# Side-chain replacements in a minibinder against an EfeO-type cupredoxin-like protein

The target was an EfeO-type cupredoxin-like domain-containing protein from Corynebacterium.

Target sequence: MTGTESAGPRPGRTAAVLLGAAALVTGFTGCSPDQDGNRDGNQTRITVRNVAFAPEDVTVPAGTDVGWYYEDGGTFHDILIEELGVDAGFRREGDWHYTFDIPGTYRVTCSIHPTMTGTVTVT

Starting minibinder: SKKKELKKKLKLLKKKIFDKDAKNIEKYSDDDKIIKILKKFKKAMKDDEEIQKIIDKAIEVLQ

Predicted starting complex, target first:
Amino acid sequence: MTGTESAGPRPGRTAAVLLGAAALVTGFTGCSPDQDGNRDGNQTRITVRNVAFAPEDVTVPAGTDVGWYYEDGGTFHDILIEELGVDAGFRREGDWHYTFDIPGTYRVTCSIHPTMTGTVTVT
Amino acid sequence: SKKKELKKKLKLLKKKIFDKDAKNIEKYSDDDKIIKILKKFKKAMKDDEEIQKIIDKAIEVLQ
């Protein structure tokens, strides 16, 4: 007959300590993907610079937190997404965030800079 | 001459809060859009009483 035992004892905590030391060896590659990117599918950065959105066009999954980070020397910009009724108001520094939950293609504009446009495509 | 008074107020605001890259807003927007923009700037500049008064006067001209 096959003598198959169901369960052995749980491994001790000392093995986890050794794995911690191995994680230290990856220091010069930068970061673990699951640590830095634990919610990266839900976070995207757009820079407000040179009277523009950089990147101008992004594609993100639904549920993504999109952040606009102001780096335009104190120039005022708003962020309008008319299809969603979203209006960040005028800012000249710091950051502003919006979470996109509904799939679609959304145009992003600034009301005082007519050529300052971009898109967020939500899948 | 409400239009002349508005241009004077907007020119003053342009020197104080708009950057050199902002276009003359009255050329690109109707009065309702200008009022909306001014109200948003009023909120953004709530700590500056001089700017608040200039904005209020510009809105008043448009209404």

All structures and outcomes described here were computed, and none rests on a binding measurement.

## Tyr28Met + Phe41Leu

In the starting binder, loop residue Tyr28 lay against target Pro114, and Phe41 in helix 3 touched target Phe76, Phe90 and Ile112. With both replaced, predicted binding was much stronger, and this candidate became the reference. Met28 had no steady partner and Leu41 kept only Phe90, but binder Ile17 and Phe18 now reached Phe76, with Phe18 also meeting Phe90. Smaller side chains may have let the binder settle differently.

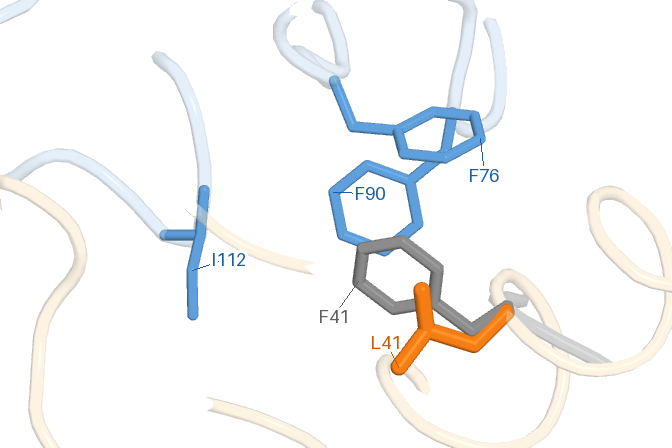
Phe41Leu beside target Phe76, Phe90 and Ile112, with old side chains gray, new ones orange and target residues blue. The close-ups each come from a single predicted structure, whose polar contacts are dashed; the discussion ignores those that don't recur across predictions.

## Ile17Tyr + Ile37Leu + Lys40Gln

Binder Ile17 touched target Phe76, Ile37 touched Phe90, and Lys40 formed salt bridges with Asp78 and Asp87. Predicted binding became far weaker, and no reliable pose emerged. Neutral glutamine cannot form those bridges, a plausible but unisolated cause.

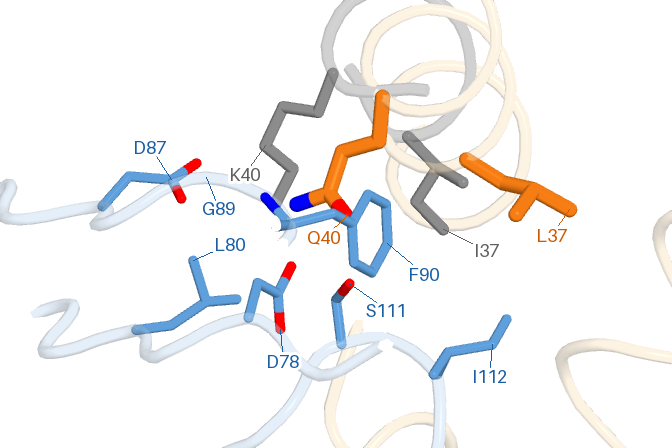
Lys40Gln and Ile37Leu, overlaid on the earlier pose, near target Asp78, Asp87 and Phe90.

## Phe18Pro + Asp47Glu

Of these binder loop residues, Phe18 contacted target Phe76, Phe90 and Ile112, while Asp47 had no steady partner. Predicted binding was essentially unchanged, so the reference stood. Pro18 only grazed target Thr75, but in a shifted pose binder Asp21 and Asn24 hydrogen-bonded to His113 and the Ile112 backbone, respectively, perhaps compensating.

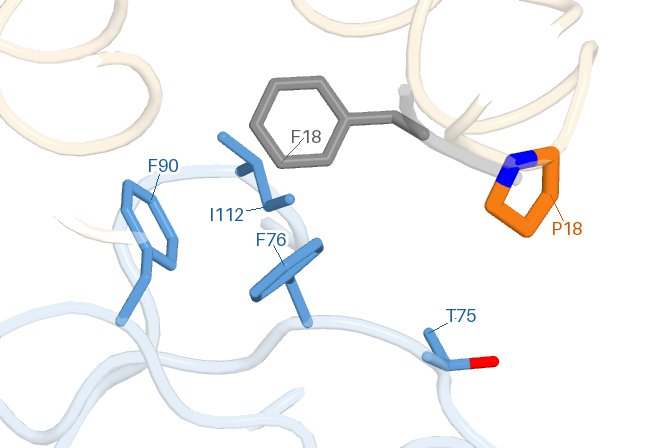
Phe18Pro near target Thr75, Phe76, Phe90 and Ile112.

## Phe18Leu + Asp19Glu

Binder Phe18 lay on the same hydrophobic patch, and Asp19 in helix 2 touched target Thr75 and hydrogen-bonded to His113. This pair gave much weaker predicted binding and no dependable pose. The longer glutamate may have fitted poorly, although leucine could also have been responsible.

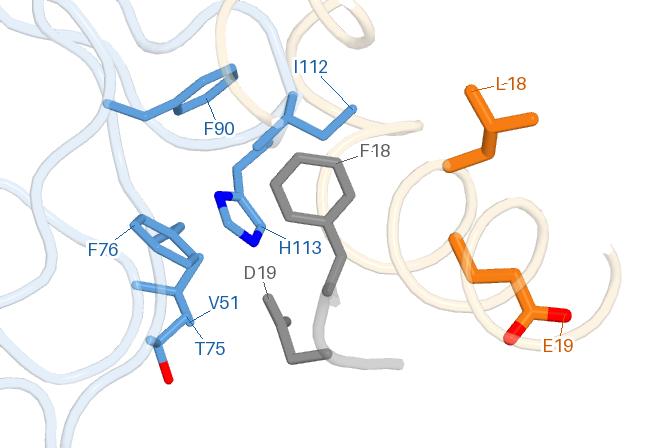
Phe18Leu and Asp19Glu, overlaid on the earlier pose, near target Thr75, Phe76 and His113.

## Lys4Arg + Phe18Pro + Asp21Asn

Binder Lys4 in helix 1 made no lasting contact, Phe18 covered the hydrophobic patch, and Asp21 brushed target Val51, Ile112, His113 and Pro114. Predicted binding was stronger, making this candidate the reference.

The pose shifted: Pro18 rested on target Thr75, and Asn21 hydrogen-bonded to the Phe76 backbone while touching Phe76 and Ile112. Binder Lys20 gained contact with Val51, a salt bridge to Asp72 and a backbone hydrogen bond to His113, whereas Asp19 lost its bond to His113. Arg4 remained unengaged. Asparagine, which unlike aspartate can donate side-chain hydrogen bonds, may have favored this arrangement.

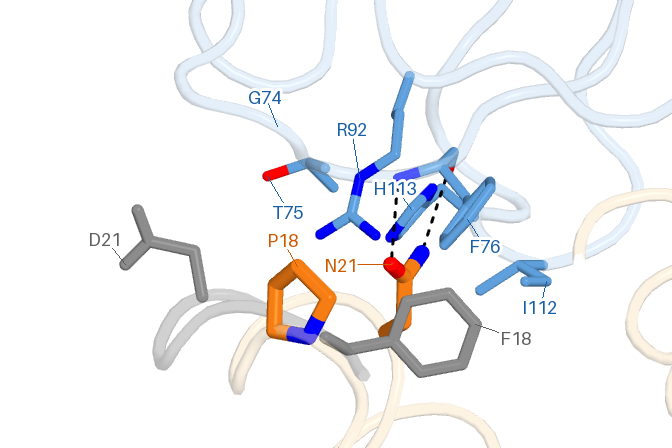
Asp21Asn and Phe18Pro, with the old binder overlaid on the new pose, near target Thr75, Phe76 and Ile112.

## Lys33Glu + Lys40Arg + Leu41Tyr

In binder helix 3, Lys33 skimmed target Ser111, Lys40 bridged Asp78 and Asp87, and Leu41 touched Phe76 and Phe90. The candidate was predicted to bind far more weakly. Arg40 and Tyr41 kept these partners, but Glu33 had none, and binder Pro18 and Lys20 lost contacts with Thr75, Val51 and His113. Added bulk possibly displaced that neighboring segment.

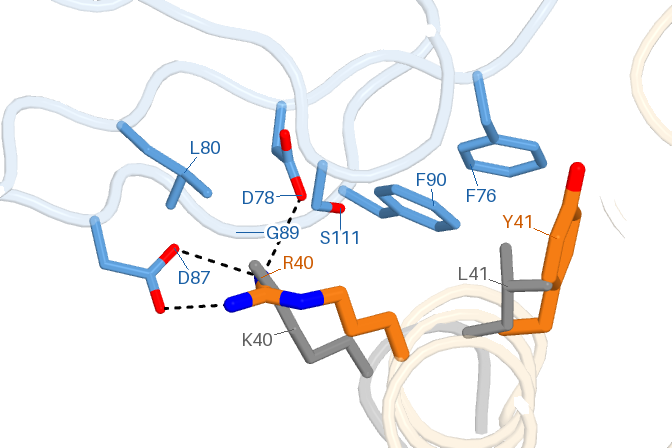
Lys40Arg and Leu41Tyr near target Phe76, Asp78, Asp87 and Phe90.

## Pro18Glu + Ile37Phe

Binder Pro18 sat on target Thr75, and Ile37 nestled against Phe90, Ser111 and Ile112. Much weaker predicted binding followed, with no trustworthy pose. A ring may have crowded the isoleucine's site, or glutamate may have loosened the loop.

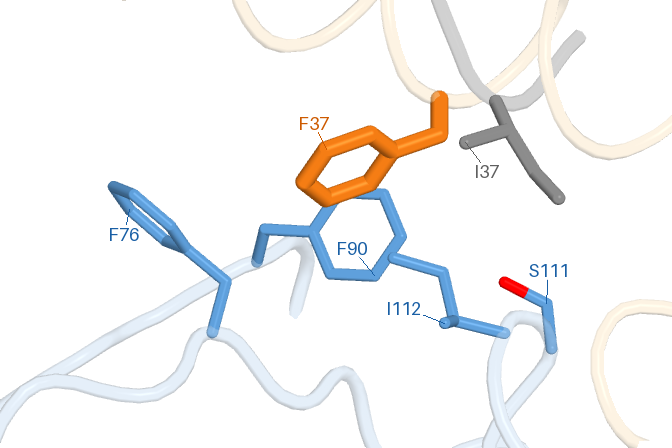
Ile37Phe, overlaid on the earlier pose, near target Phe90, Ser111 and Ile112.

## Lys40Arg + Ala44Leu

Binder Lys40 paired with target Asp78 and Asp87, and Ala44, one turn along, met Phe76 and Phe90. Predicted binding weakened sharply. Arg40 kept its bridges and Leu44 both rings, yet binder Lys20 lost Asp72 and Met45 lost Phe76. The larger residues perhaps pushed the binder out of register.

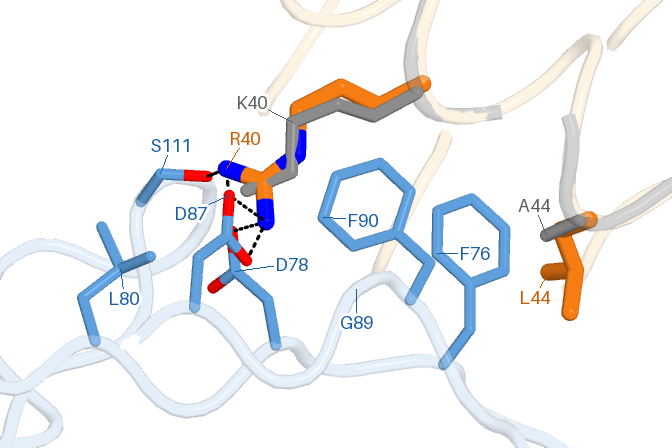
Lys40Arg and Ala44Leu near target Phe76, Asp78, Asp87 and Phe90.

## Lys20Ala + Lys40Arg

Binder Lys20 touched target Val51 and bridged Asp72, while Lys40 bridged Asp78 and Asp87. The result was far weaker predicted binding. Arg40 retained its bridges and added a hydrogen bond to target Ser111, but Ala20 kept only the backbone bond to His113. Losing the Asp72 pairing probably contributed, though arginine could have shared the blame.

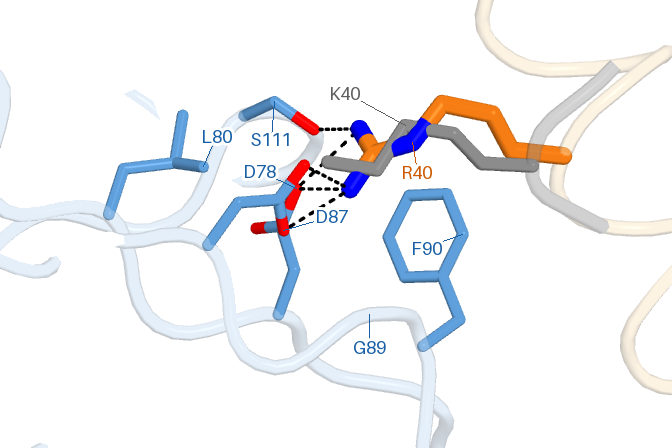
Lys40Arg near target Asp78, Asp87, Phe90 and Ser111.

## Asn24Pro + Ile37Arg + Leu41Ala

Binder Asn24 hydrogen-bonded to the target's Ile112 backbone, while Ile37 and Leu41 both touched Phe90. Predicted binding was much weaker, and the pose was uncertain. Each replacement carried a plausible cost: proline disrupts helices, arginine brings charge to a largely nonpolar site, and alanine removes packing surface.

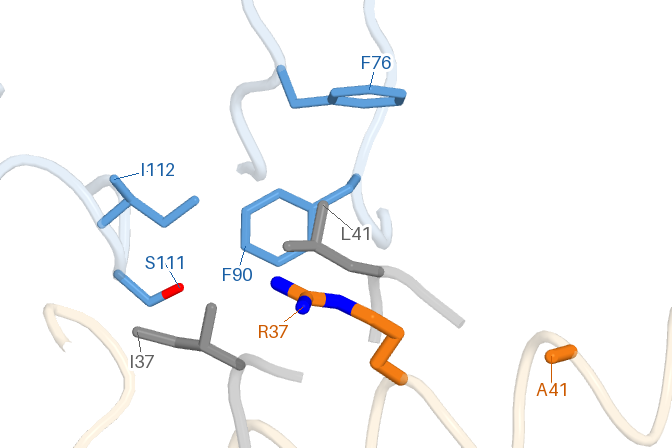
Ile37Arg and Leu41Ala, overlaid on the earlier pose, near target Phe76, Phe90 and Ile112.

## Lys40Trp + Leu41Ile

Binder Lys40 engaged target Asp78 and Asp87, beside Leu41 on Phe76 and Phe90. Replacing both left predicted binding far weaker. Trp40 lay on target Gly89 and Phe90 without salt bridges, Ile41 kept only Phe76, and binder Lys20 lost Asp72. Aromatic packing apparently did not make up for these losses.

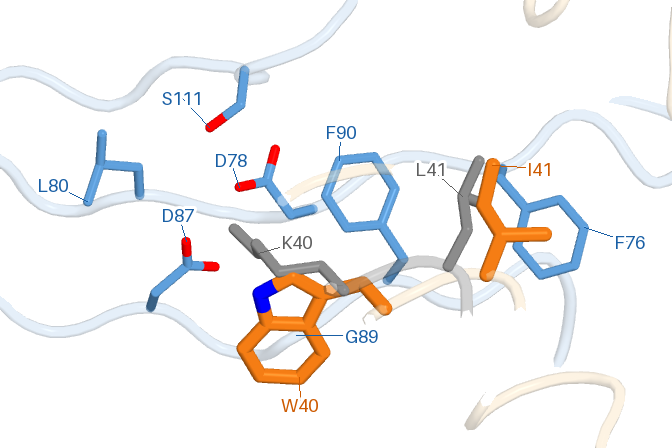
Lys40Trp and Leu41Ile near target Phe76, Asp78, Asp87 and Phe90.

## Ile37Leu + Leu41Ile

Binder Ile37 and Leu41 shared target Phe90 and reached Ile112 and Phe76, respectively. Exchanging these isomers greatly weakened predicted binding, leaving no convincing pose. Since size and hydrophobicity were preserved, side-chain branching likely mattered at one or both positions.

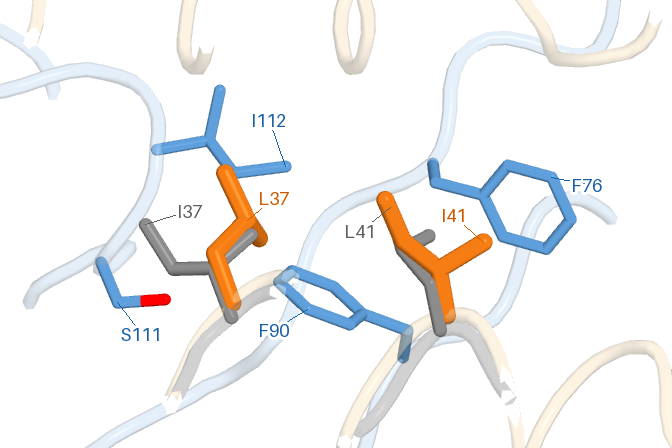
Ile37Leu and Leu41Ile, overlaid on the earlier pose, near target Phe76, Phe90 and Ile112.

## Lys20Asn + Leu41Phe + Met45Glu

Binder Lys20 bridged target Asp72, while Leu41 and loop residue Met45 both touched Phe76. Predicted binding proved much weaker. Phe41 added target Ile112 and Glu45 formed a salt bridge with Arg92, but Asn20 merely brushed Val51, Thr75 and His113. As with alanine, losing the lysine's reach and charge offered a likely explanation.

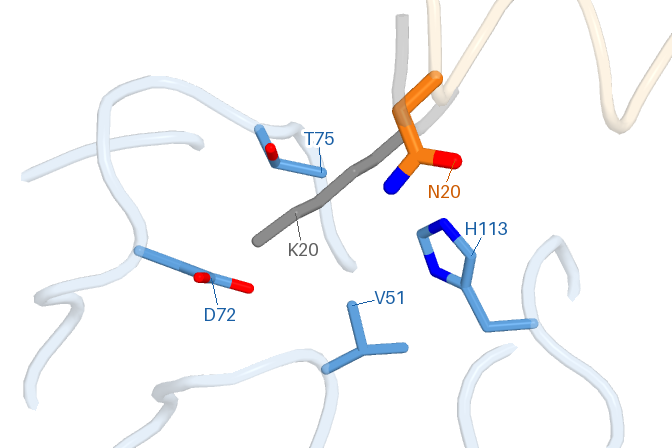
Lys20Asn near target Val51, Asp72, Thr75 and His113.

## Met28Tyr + Ala44Ser

Binder Met28 by now touched target Ile112, and Ala44 faced Phe76 and Phe90. Far weaker binding was predicted, without a well-defined pose. The restored tyrosine may not have suited the shifted interface, or serine may have been too polar beside the rings.

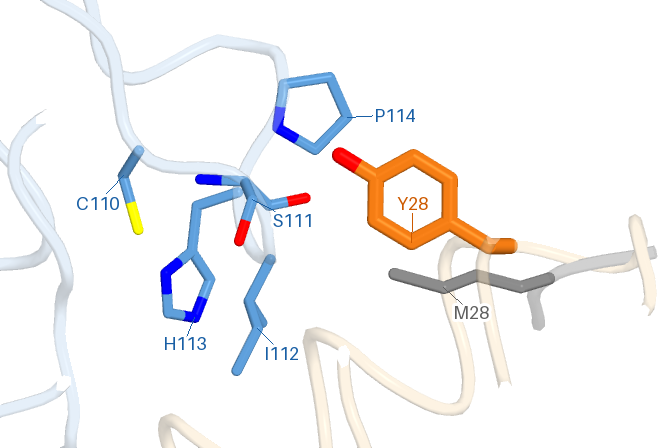
Met28Tyr, overlaid on the earlier pose, near target Ile112, His113 and Pro114.

## Ile37Leu + Met45Tyr

Binder Ile37 contacted target Phe90, Ser111 and Ile112, and Met45 contacted Phe76. Predicted binding fell steeply. Tyr45 kept Phe76, but Leu37 retained only Ile112, and binder Asn21 and Asn24 stopped packing against Ile112. This again suggested that position 37 needed isoleucine's shape, although leucine was never tried alone.

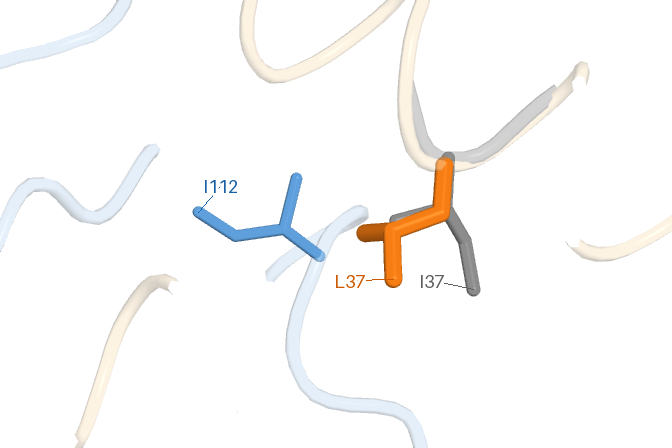
Ile37Leu, with the old binder overlaid on the new pose, beside target Ile112.

## Asn24Ser + Lys33Ile

Binder Asn24 touched target Ile112 and His113 and hydrogen-bonded to the Ile112 backbone, while Lys33 only grazed Ser111. Stronger binding was predicted, and both replacements entered the reference. Ser24 kept the bond and the Ile112 contact, and Ile33 had no steady partner. The contacts did not explain the gain.

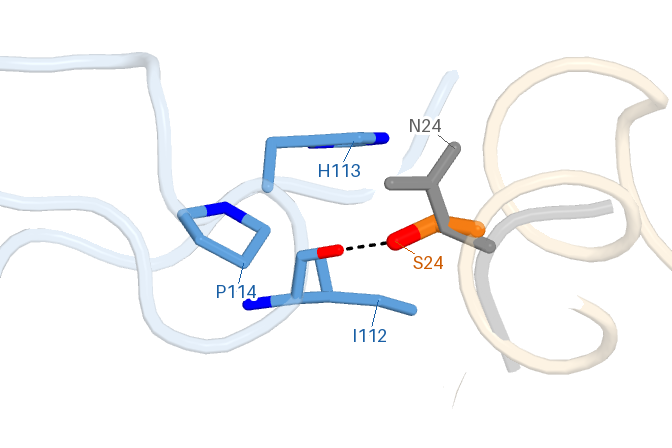
Asn24Ser near target Ile112, His113 and Pro114.

## What the predictions favored

The best design combined Lys4Arg, Phe18Pro, Asp21Asn, Asn24Ser, Tyr28Met, Lys33Ile and Phe41Leu. Its modelled interface was confident, and its predicted binding was much stronger than the starting binder's.

Final sequence: SKKRELKKKLKLLKKKIPDKNAKSIEKMSDDDIIIKILKKLKKAMKDDEEIQKIIDKAIEVLQ

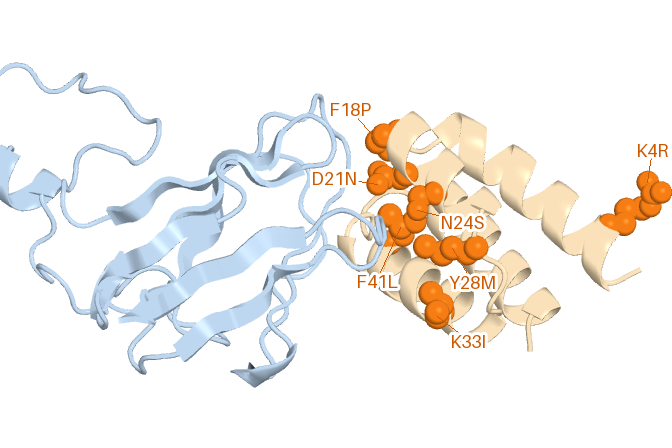
The final complex, with the target pale blue, the binder pale orange and side chains differing from the start as orange spheres.

Because replacements always came in groups, preferences at single positions remained inferences. The predictions favored nonpolar, nonaromatic side chains over target Phe76, Phe90 and Ile112: binder Ile25, Met28, Ile37, Leu41, Ala44 and Met45. Lysines flanked this patch, with binder Lys20 pairing with target Asp72, and Lys40 with Asp78 and Asp87. Small neutral polar residues, binder Asn21 and Ser24, hydrogen-bonded to the target backbone at Phe76 and Ile112, while Pro18 rested on Thr75 and Phe76.

The predictions argued against replacing either lysine, even with arginine at binder position 40. They also disfavored added bulk or altered branching at 37 and 41, and a larger or more polar residue at 44.